The target is a thioredoxin domain-containing protein from the Terrabacteria group, possibly a single domain of it. Its site combines loop residues with a helical stretch and is rich in lysine and tyrosine. The binder is a 112-residue nanobody, numbered sequentially rather than by an antibody scheme. All structures and binding effects here are computed, not measured.

Target sequence: MTEYPKKDFTTGRSIVLLYGGYQNNCNITLSMLYDIEKRHSNINFIKVNTSKYYKVKEKYQIHILPTILYFRDGNLIDKLKGPFNYHQIEQMIQRS

Starting binder: EVQLVESGGGLVQAGGSLRLSCVASGINIGDYGMAWYRQPPGNERDWVATIFGGSTDYADSVKGRFTVSRDNAKNTLYLQMNSLEPEDTATYYCWDVDYLIWGQGTLVTVSS

Predicted starting complex, target first:
């Protein structure tokens, strides 16, 4: 996964993990997303540290972390609030 | 409304230098992070550099040759490009990392 802003999410398909805060259970989520990334080479997997880039969280009105946002051509088309599992993420990709 | 306008692109010989400008309106660039990207002809847009607060970061391919800076009084982001190579040929875009806004781009062509 690429750390924002080294990759943007305004073109194509992007899965964007919003993370941050002391109590965030990010390690399990990152492991899951890393495995899913291997099967979806045409999707950009991006992580955003919302402790630093907090305006991104505000823009999409995200109050719970971790949260996954799914973008197509810069438009937010779905989101999953944590905790989540492998199946939920794969279904989000397939439905969109 | 927030606008970003790039300028300073053009044709330059390999080994030359060029400075790009990105003038912002509707925001204070000193309050947020700003980045430069580039899109080589027929390729995807690649990250070049970020400035956030007092910190800067660079893609490995431009480290030591490019310098990102900003002038808060002029509300302008700069990219100083030195020792230019033909591989630096691209359309260069500024990006507001918080507002998620692109400029229109400025073309840089480096001839060998």
């Amino acid at each position: 996964m690429t750390e924002y802003p080294k990759k943007d999410f305004t073109t194509g398909r992007s899965i964007v993990l919003l993370y941050g805060g002391y109590q965030n259970n990010c390690n399990i989520t990152l492991s899951m997303l890393y495995d899913i990334e291997k099967r979806h080479s045409n999707i950009n997997f991006i992580k955003v540290n919302t402790s630093k880039y907090y305006k991104v969280k505000e823009k999409y009105q995200i109050h719970i972390l971790p949260t996954i946002l799914y973008f197509r051509d810069g438009n937010l088309i779905d989101k999953l609030k944590g905790p989540f599992n492998y199946h939920q993420i794969e279904q989000m990709i397939q439905r969109s | 409304e927030v606008q970003l306008v790039e300028s300073g692109g053009g044709l330059v010989q390999a080994g030359g230098s060029l400075r790009l400008s990105c003038v912002a309106s509707g925001i204070n660039i000193g309050d947020y992070g700003m980045a430069w990207y580039r899109q080589p002809p027929g390729n995807e847009r690649d990250w070049v550099a970020t400035i956030f607060g007092g910190s800067t970061d660079y893609a490995d391919s431009v480290k030591g040759r490019f310098t990102v800076s900003r002038d808060n009084a002029k509300n302008t982001l700069y990219l100083q490009m030195n020792s230019l190579e033909p591989e630096d040929t691209a359309t260069y875009y500024c990006w507001d990392v918080d507002y998620l806004i692109w400029g229109q781009g400025t073309l840089v062509t480096v001839s060998s």

Each candidate carries edits to the template, the best binder so far.

The first edit is Phe52Asn in CDR2, where the phenylalanine rests against target Lys52 and Tyr53. The predicted hold on the target is looser. Asparagine only grazes both residues, suggesting that a small polar group offers too little packing surface.

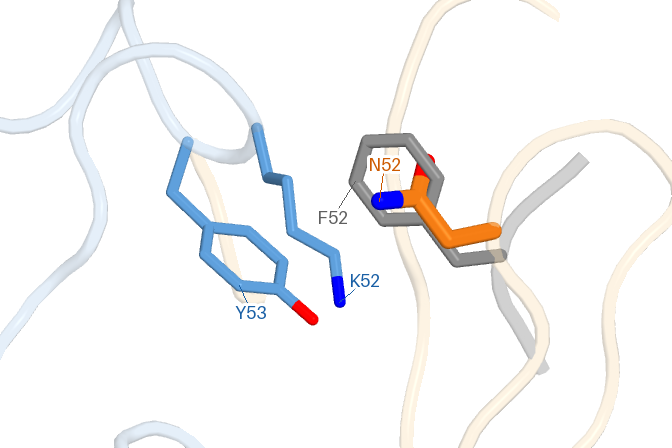
Phe52Asn beside target Lys52 and Tyr53, with the old side chain gray, the new one orange and target residues blue. In every panel, a dashed line is a polar contact in that particular model; the text follows the consensus of the predictions, so the two can differ.

Phe52Leu replaces the same ring with an aliphatic side chain. This candidate is predicted to engage the target less tightly than the template does. Leucine keeps target Tyr53 but loses Lys52, so hydrophobicity alone seems insufficient.

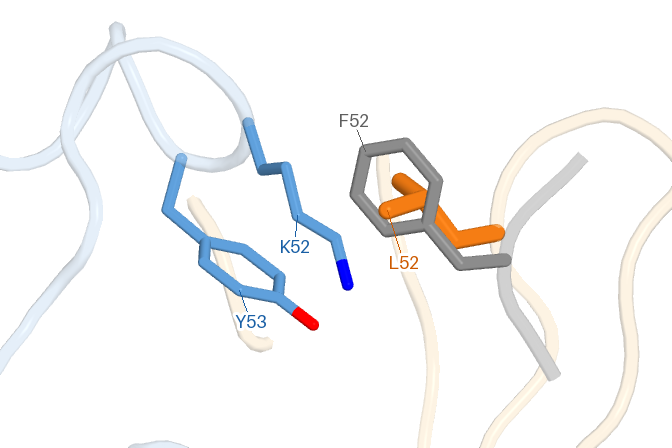
Phe52Leu with target Lys52 and Tyr53.

Trp95Phe changes a CDR3 residue that hydrogen-bonds to target Tyr4 and packs against Thr10. Predicted binding improves, and the candidate becomes the template. Phenylalanine hardly reaches either residue, and binder Tyr37 loses its hydrogen bond to the backbone of target Asp8. The contacts do not explain the gain.

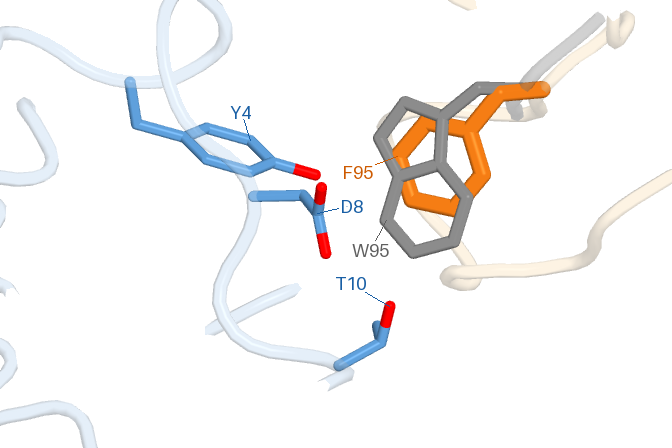
Trp95Phe with target Tyr4, Asp8 and Thr10.

Phe52Asp/Asp57Gln alters both the ring against target Lys52 and Tyr53 and an aspartate salt-bridged to target Lys6. The modelled hold is far looser. Asp52 forms a salt bridge with target Lys52, but Gln57 scarcely meets Lys6, and binder Thr50 and Asp98 lose their packing. The new ion pair apparently cannot offset these losses.

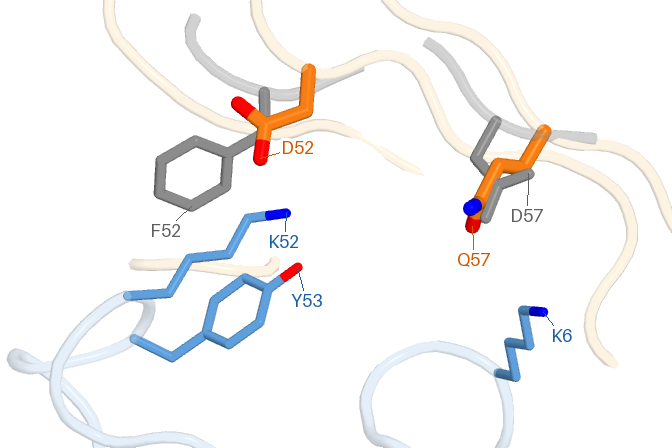
Phe52Asp/Asp57Gln with target Lys6, Lys52 and Tyr53.

In Gly53Asp/Leu100Gln, the CDR2 glycine has no stable target contact, while the CDR3 leucine lies against target Phe9 and Lys59. The candidate is predicted to bind more tightly and becomes the template. Gln100 hydrogen-bonds to target Tyr4, Lys59 and Tyr60 and packs against Phe9 and Thr10, while binder Tyr99 gains a backbone hydrogen bond to Lys59. An amide plausibly suits these polar neighbours, although Asp53, which makes no lasting contact, may also contribute.

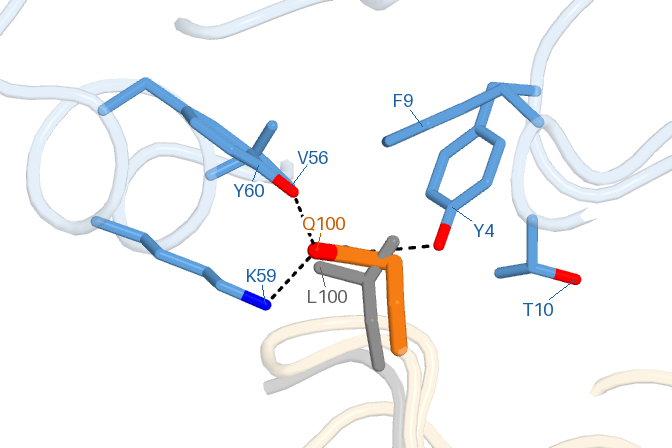
Leu100Gln with target Tyr4, Phe9, Thr10, Lys59 and Tyr60.

Gly33Ala/Phe52Ile pairs a CDR1 glycine lacking stable contacts with the ring against target Lys52 and Tyr53. Computed binding improves, and both edits enter the template. Ala33 packs against target Tyr53, and Ile52 retains both of the ring's partners. Binder Trp47 gains target Pro5, while Asp57 loses its salt bridge. The two compact side chains may fit well together around Tyr53, but neither edit is tested alone.

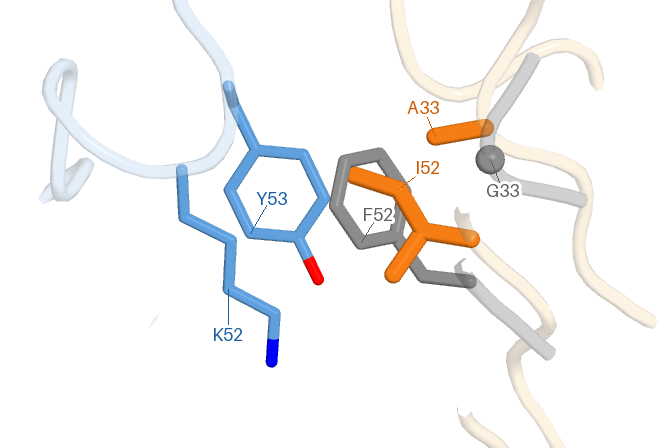
Gly33Ala/Phe52Ile with target Lys52 and Tyr53.

Tyr32Trp enlarges a CDR1 ring that leans on target Lys55. The predicted hold is about the same, and the template stays. Tryptophan makes the same contact, and binder Tyr99 adds packing against target Lys59. Extra ring area appears to offer little here.

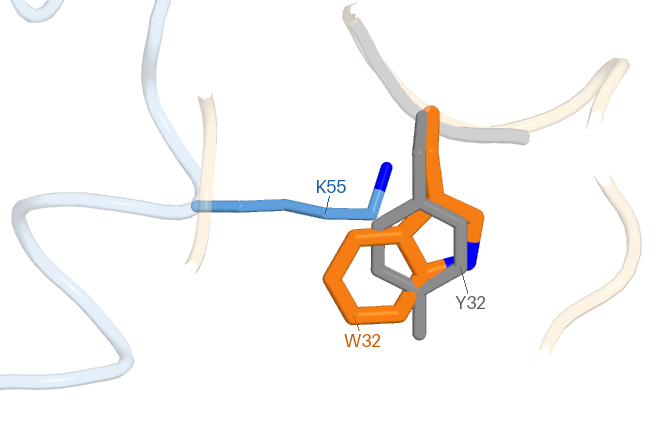
Tyr32Trp with target Lys55.

Asp31Glu/Tyr32Asn changes two neighbours of target Lys55, the first bound through a backbone hydrogen bond and the second through packing. The candidate is expected to engage about as tightly as the template and is not adopted. Glu31 keeps the backbone bond, and Asn32 hydrogen-bonds to Lys55, perhaps an even trade for the ring.

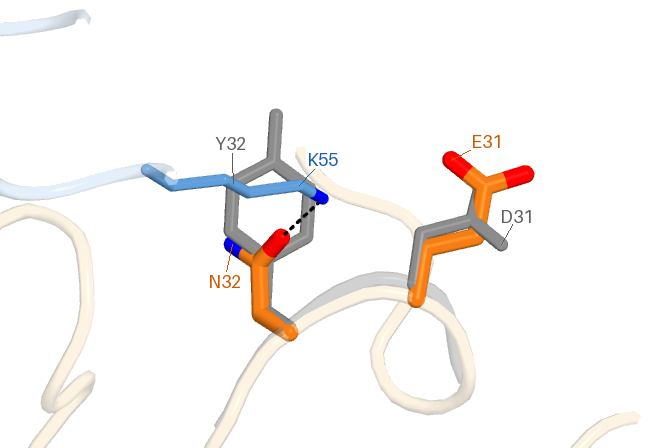
Asp31Glu/Tyr32Asn with target Lys55.

Asp98Gln replaces a CDR3 aspartate that packs against target Lys55. Predicted binding deteriorates sharply. Glutamine hydrogen-bonds to the backbone of target Lys52, Tyr54 and Lys55 and packs more widely, but binder Asp31, Tyr32 and Ala33 all lose their contacts. The longer side chain may displace CDR1, and removing a negative charge beside lysine may add to the cost.

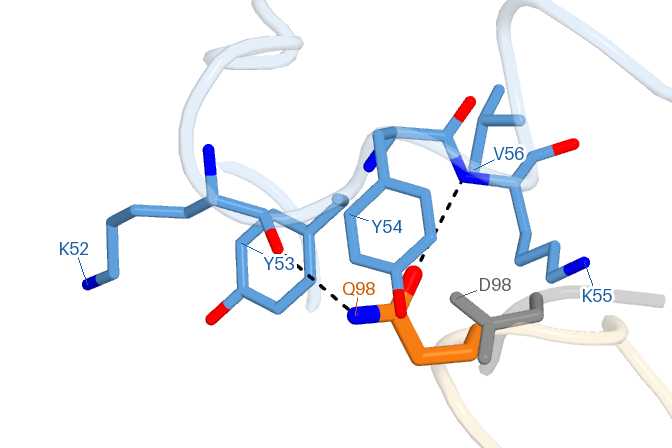
Asp98Gln with target Lys52, Tyr53, Tyr54 and Lys55.

Tyr32Asp/Gln100Asn changes the ring on target Lys55 and the glutamine bonded to target Tyr4, Lys59 and Tyr60. The computed hold is far looser. No reliable pose emerges, so new contacts cannot be assigned. Because position 32 accepts other replacements, the shorter reach of Asn100 is a plausible cause, though Asp32 is not excluded.

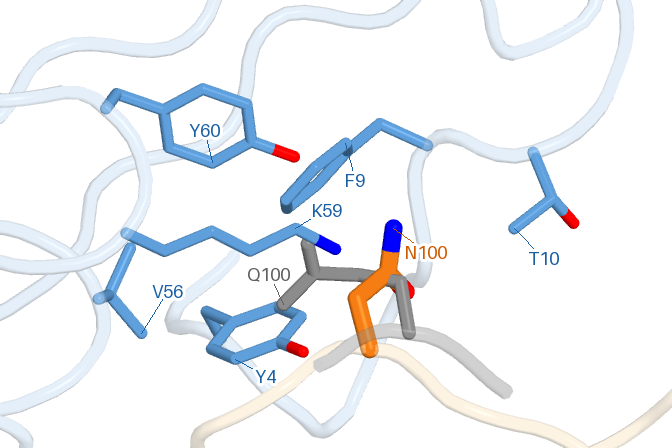
Gln100Asn with target Tyr4, Phe9, Thr10, Lys59 and Tyr60.

Phe95Tyr/Val97Leu edits a ring that now rests on target Thr10 and a valine that packs against target Tyr4, Pro5 and Tyr53, with a backbone hydrogen bond to Tyr4. The candidate is predicted to bind much less tightly than the template. Leu97 preserves these contacts and Tyr95 adds target Asp8. However, binder Asp31 loses its bond to Lys55, Gln100 its bond to Lys59, and Thr50 its packing on Pro5. Added bulk may shift the surrounding interface.

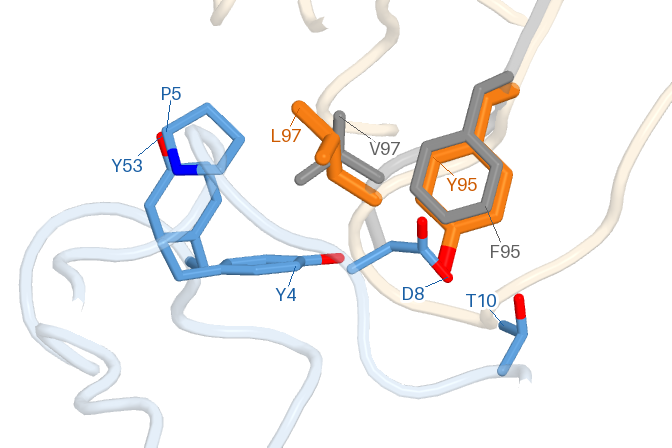
Phe95Tyr/Val97Leu with target Tyr4, Pro5, Asp8, Thr10 and Tyr53.

Ile52Phe/Phe95Trp restores two starting residues, replacing the isoleucine against target Lys52 and Tyr53 and the phenylalanine against Thr10. Modelled binding deteriorates greatly, and the binder cannot be placed with confidence. Both larger residues make contacts in the starting binder, so they may be incompatible with edits adopted since.

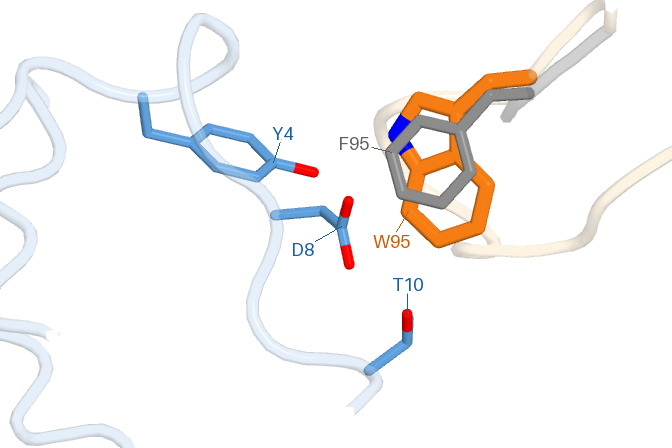
Phe95Trp with target Tyr4, Asp8 and Thr10.

Val97Phe/Asp98Phe puts rings in place of the valine against target Tyr4, Pro5 and Tyr53 and the aspartate against Lys55. The predicted hold is much looser, with no dependable binding geometry. Crowding and the lost charge are both possible causes.

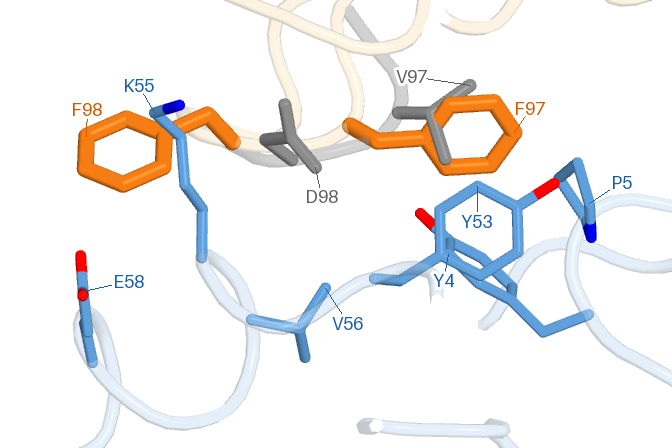
Val97Phe/Asp98Phe laid onto the template's pose, with target Tyr4, Pro5, Tyr53 and Lys55.

Asp31Tyr/Asp98Asn replaces two aspartates at target Lys55, one bonded through its backbone and one packed against it. The candidate is expected to engage far less tightly than the template. Tyr31 has no persistent contact, while Asn98 packs against target Tyr53 and Lys55. Binder Trp47 loses Pro5, Phe95 loses Thr10, and Gln100 loses its bond to Tyr4. Asparagine is close to aspartate in size, which points toward charge, although either edit could be responsible.

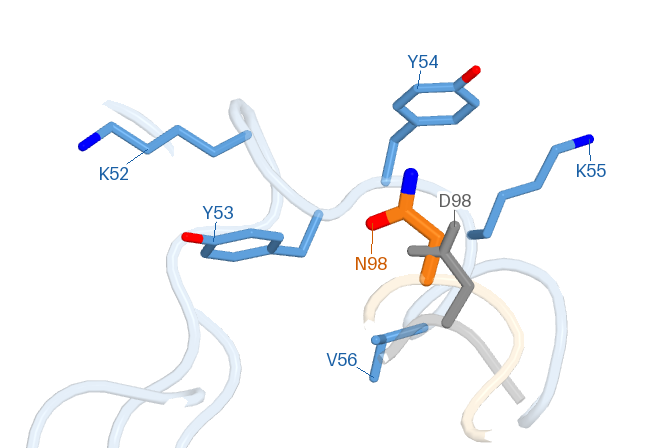
Asp98Asn with target Lys52, Tyr53, Tyr54 and Lys55.

Ala33Thr/Asp98Tyr changes the alanine against target Tyr53 and the aspartate against Lys55. Computed binding deteriorates severely, and the pose is too uncertain to read contacts from. Both edits add bulk, and the second again removes the negative charge, so either may contribute.

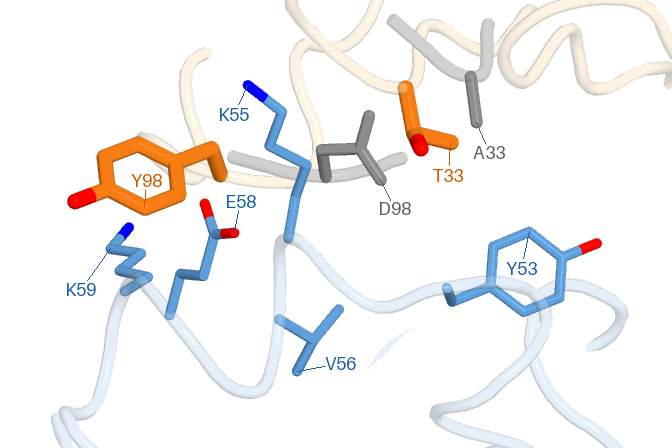
Ala33Thr/Asp98Tyr with target Tyr53, Lys55, Val56 and Lys59.

Asp31Glu/Tyr32Gly edits the residue whose backbone bonds to target Lys55 and the ring that packs against it. The predicted hold is essentially unchanged, and the template stays. Glu31 retains the bond, Gly32 only brushes Lys55, and binder Trp47 loses target Pro5. The ring at position 32 thus appears dispensable.

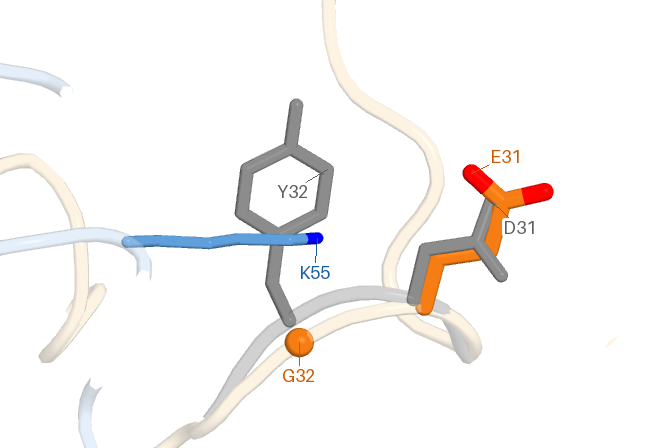
Asp31Glu/Tyr32Gly with target Lys55.

The best design overall carries Gly33Ala/Phe52Ile/Gly53Asp/Trp95Phe/Leu100Gln. It is predicted to bind far better than the starting binder, with a confidently modelled interface.

Final binder: EVQLVESGGGLVQAGGSLRLSCVASGINIGDYAMAWYRQPPGNERDWVATIIDGSTDYADSVKGRFTVSRDNAKNTLYLQMNSLEPEDTATYYCFDVDYQIWGQGTLVTVSS

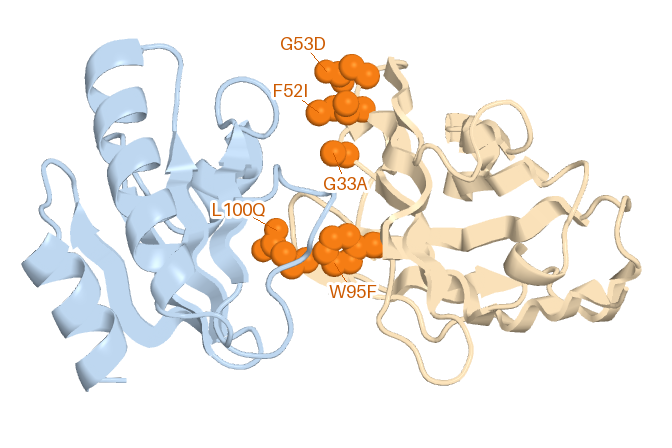
The final complex, with the target pale blue, the binder pale orange and side chains that differ from the start as orange spheres.

The predictions favor a CDR3 with Phe95 against target Thr10, a compact Val97 against Tyr4, Pro5 and Tyr53, an aspartate at 98 beside Lys55, and a glutamine at 100 that reaches Tyr4, Lys59 and Tyr60. Around target Tyr53, they favor the small Ala33 paired with the branched, nonpolar Ile52. Binder framework residues Tyr37, Trp47 and Trp102, together with Thr50 in CDR2, cover the target loop from Pro5 to Thr10, though none is varied. Position 31 accepts either acidic residue, and position 32 tolerates sizes from glycine to tryptophan.

The predictions disfavor every tested replacement of Asp98, small polar residues at 52, and extra bulk at 95 and 97. Shortening Gln100 also appears risky, although this, like much of the evidence, rests on paired edits. Extra contacts at one position are best avoided when they come at the expense of neighbouring ones.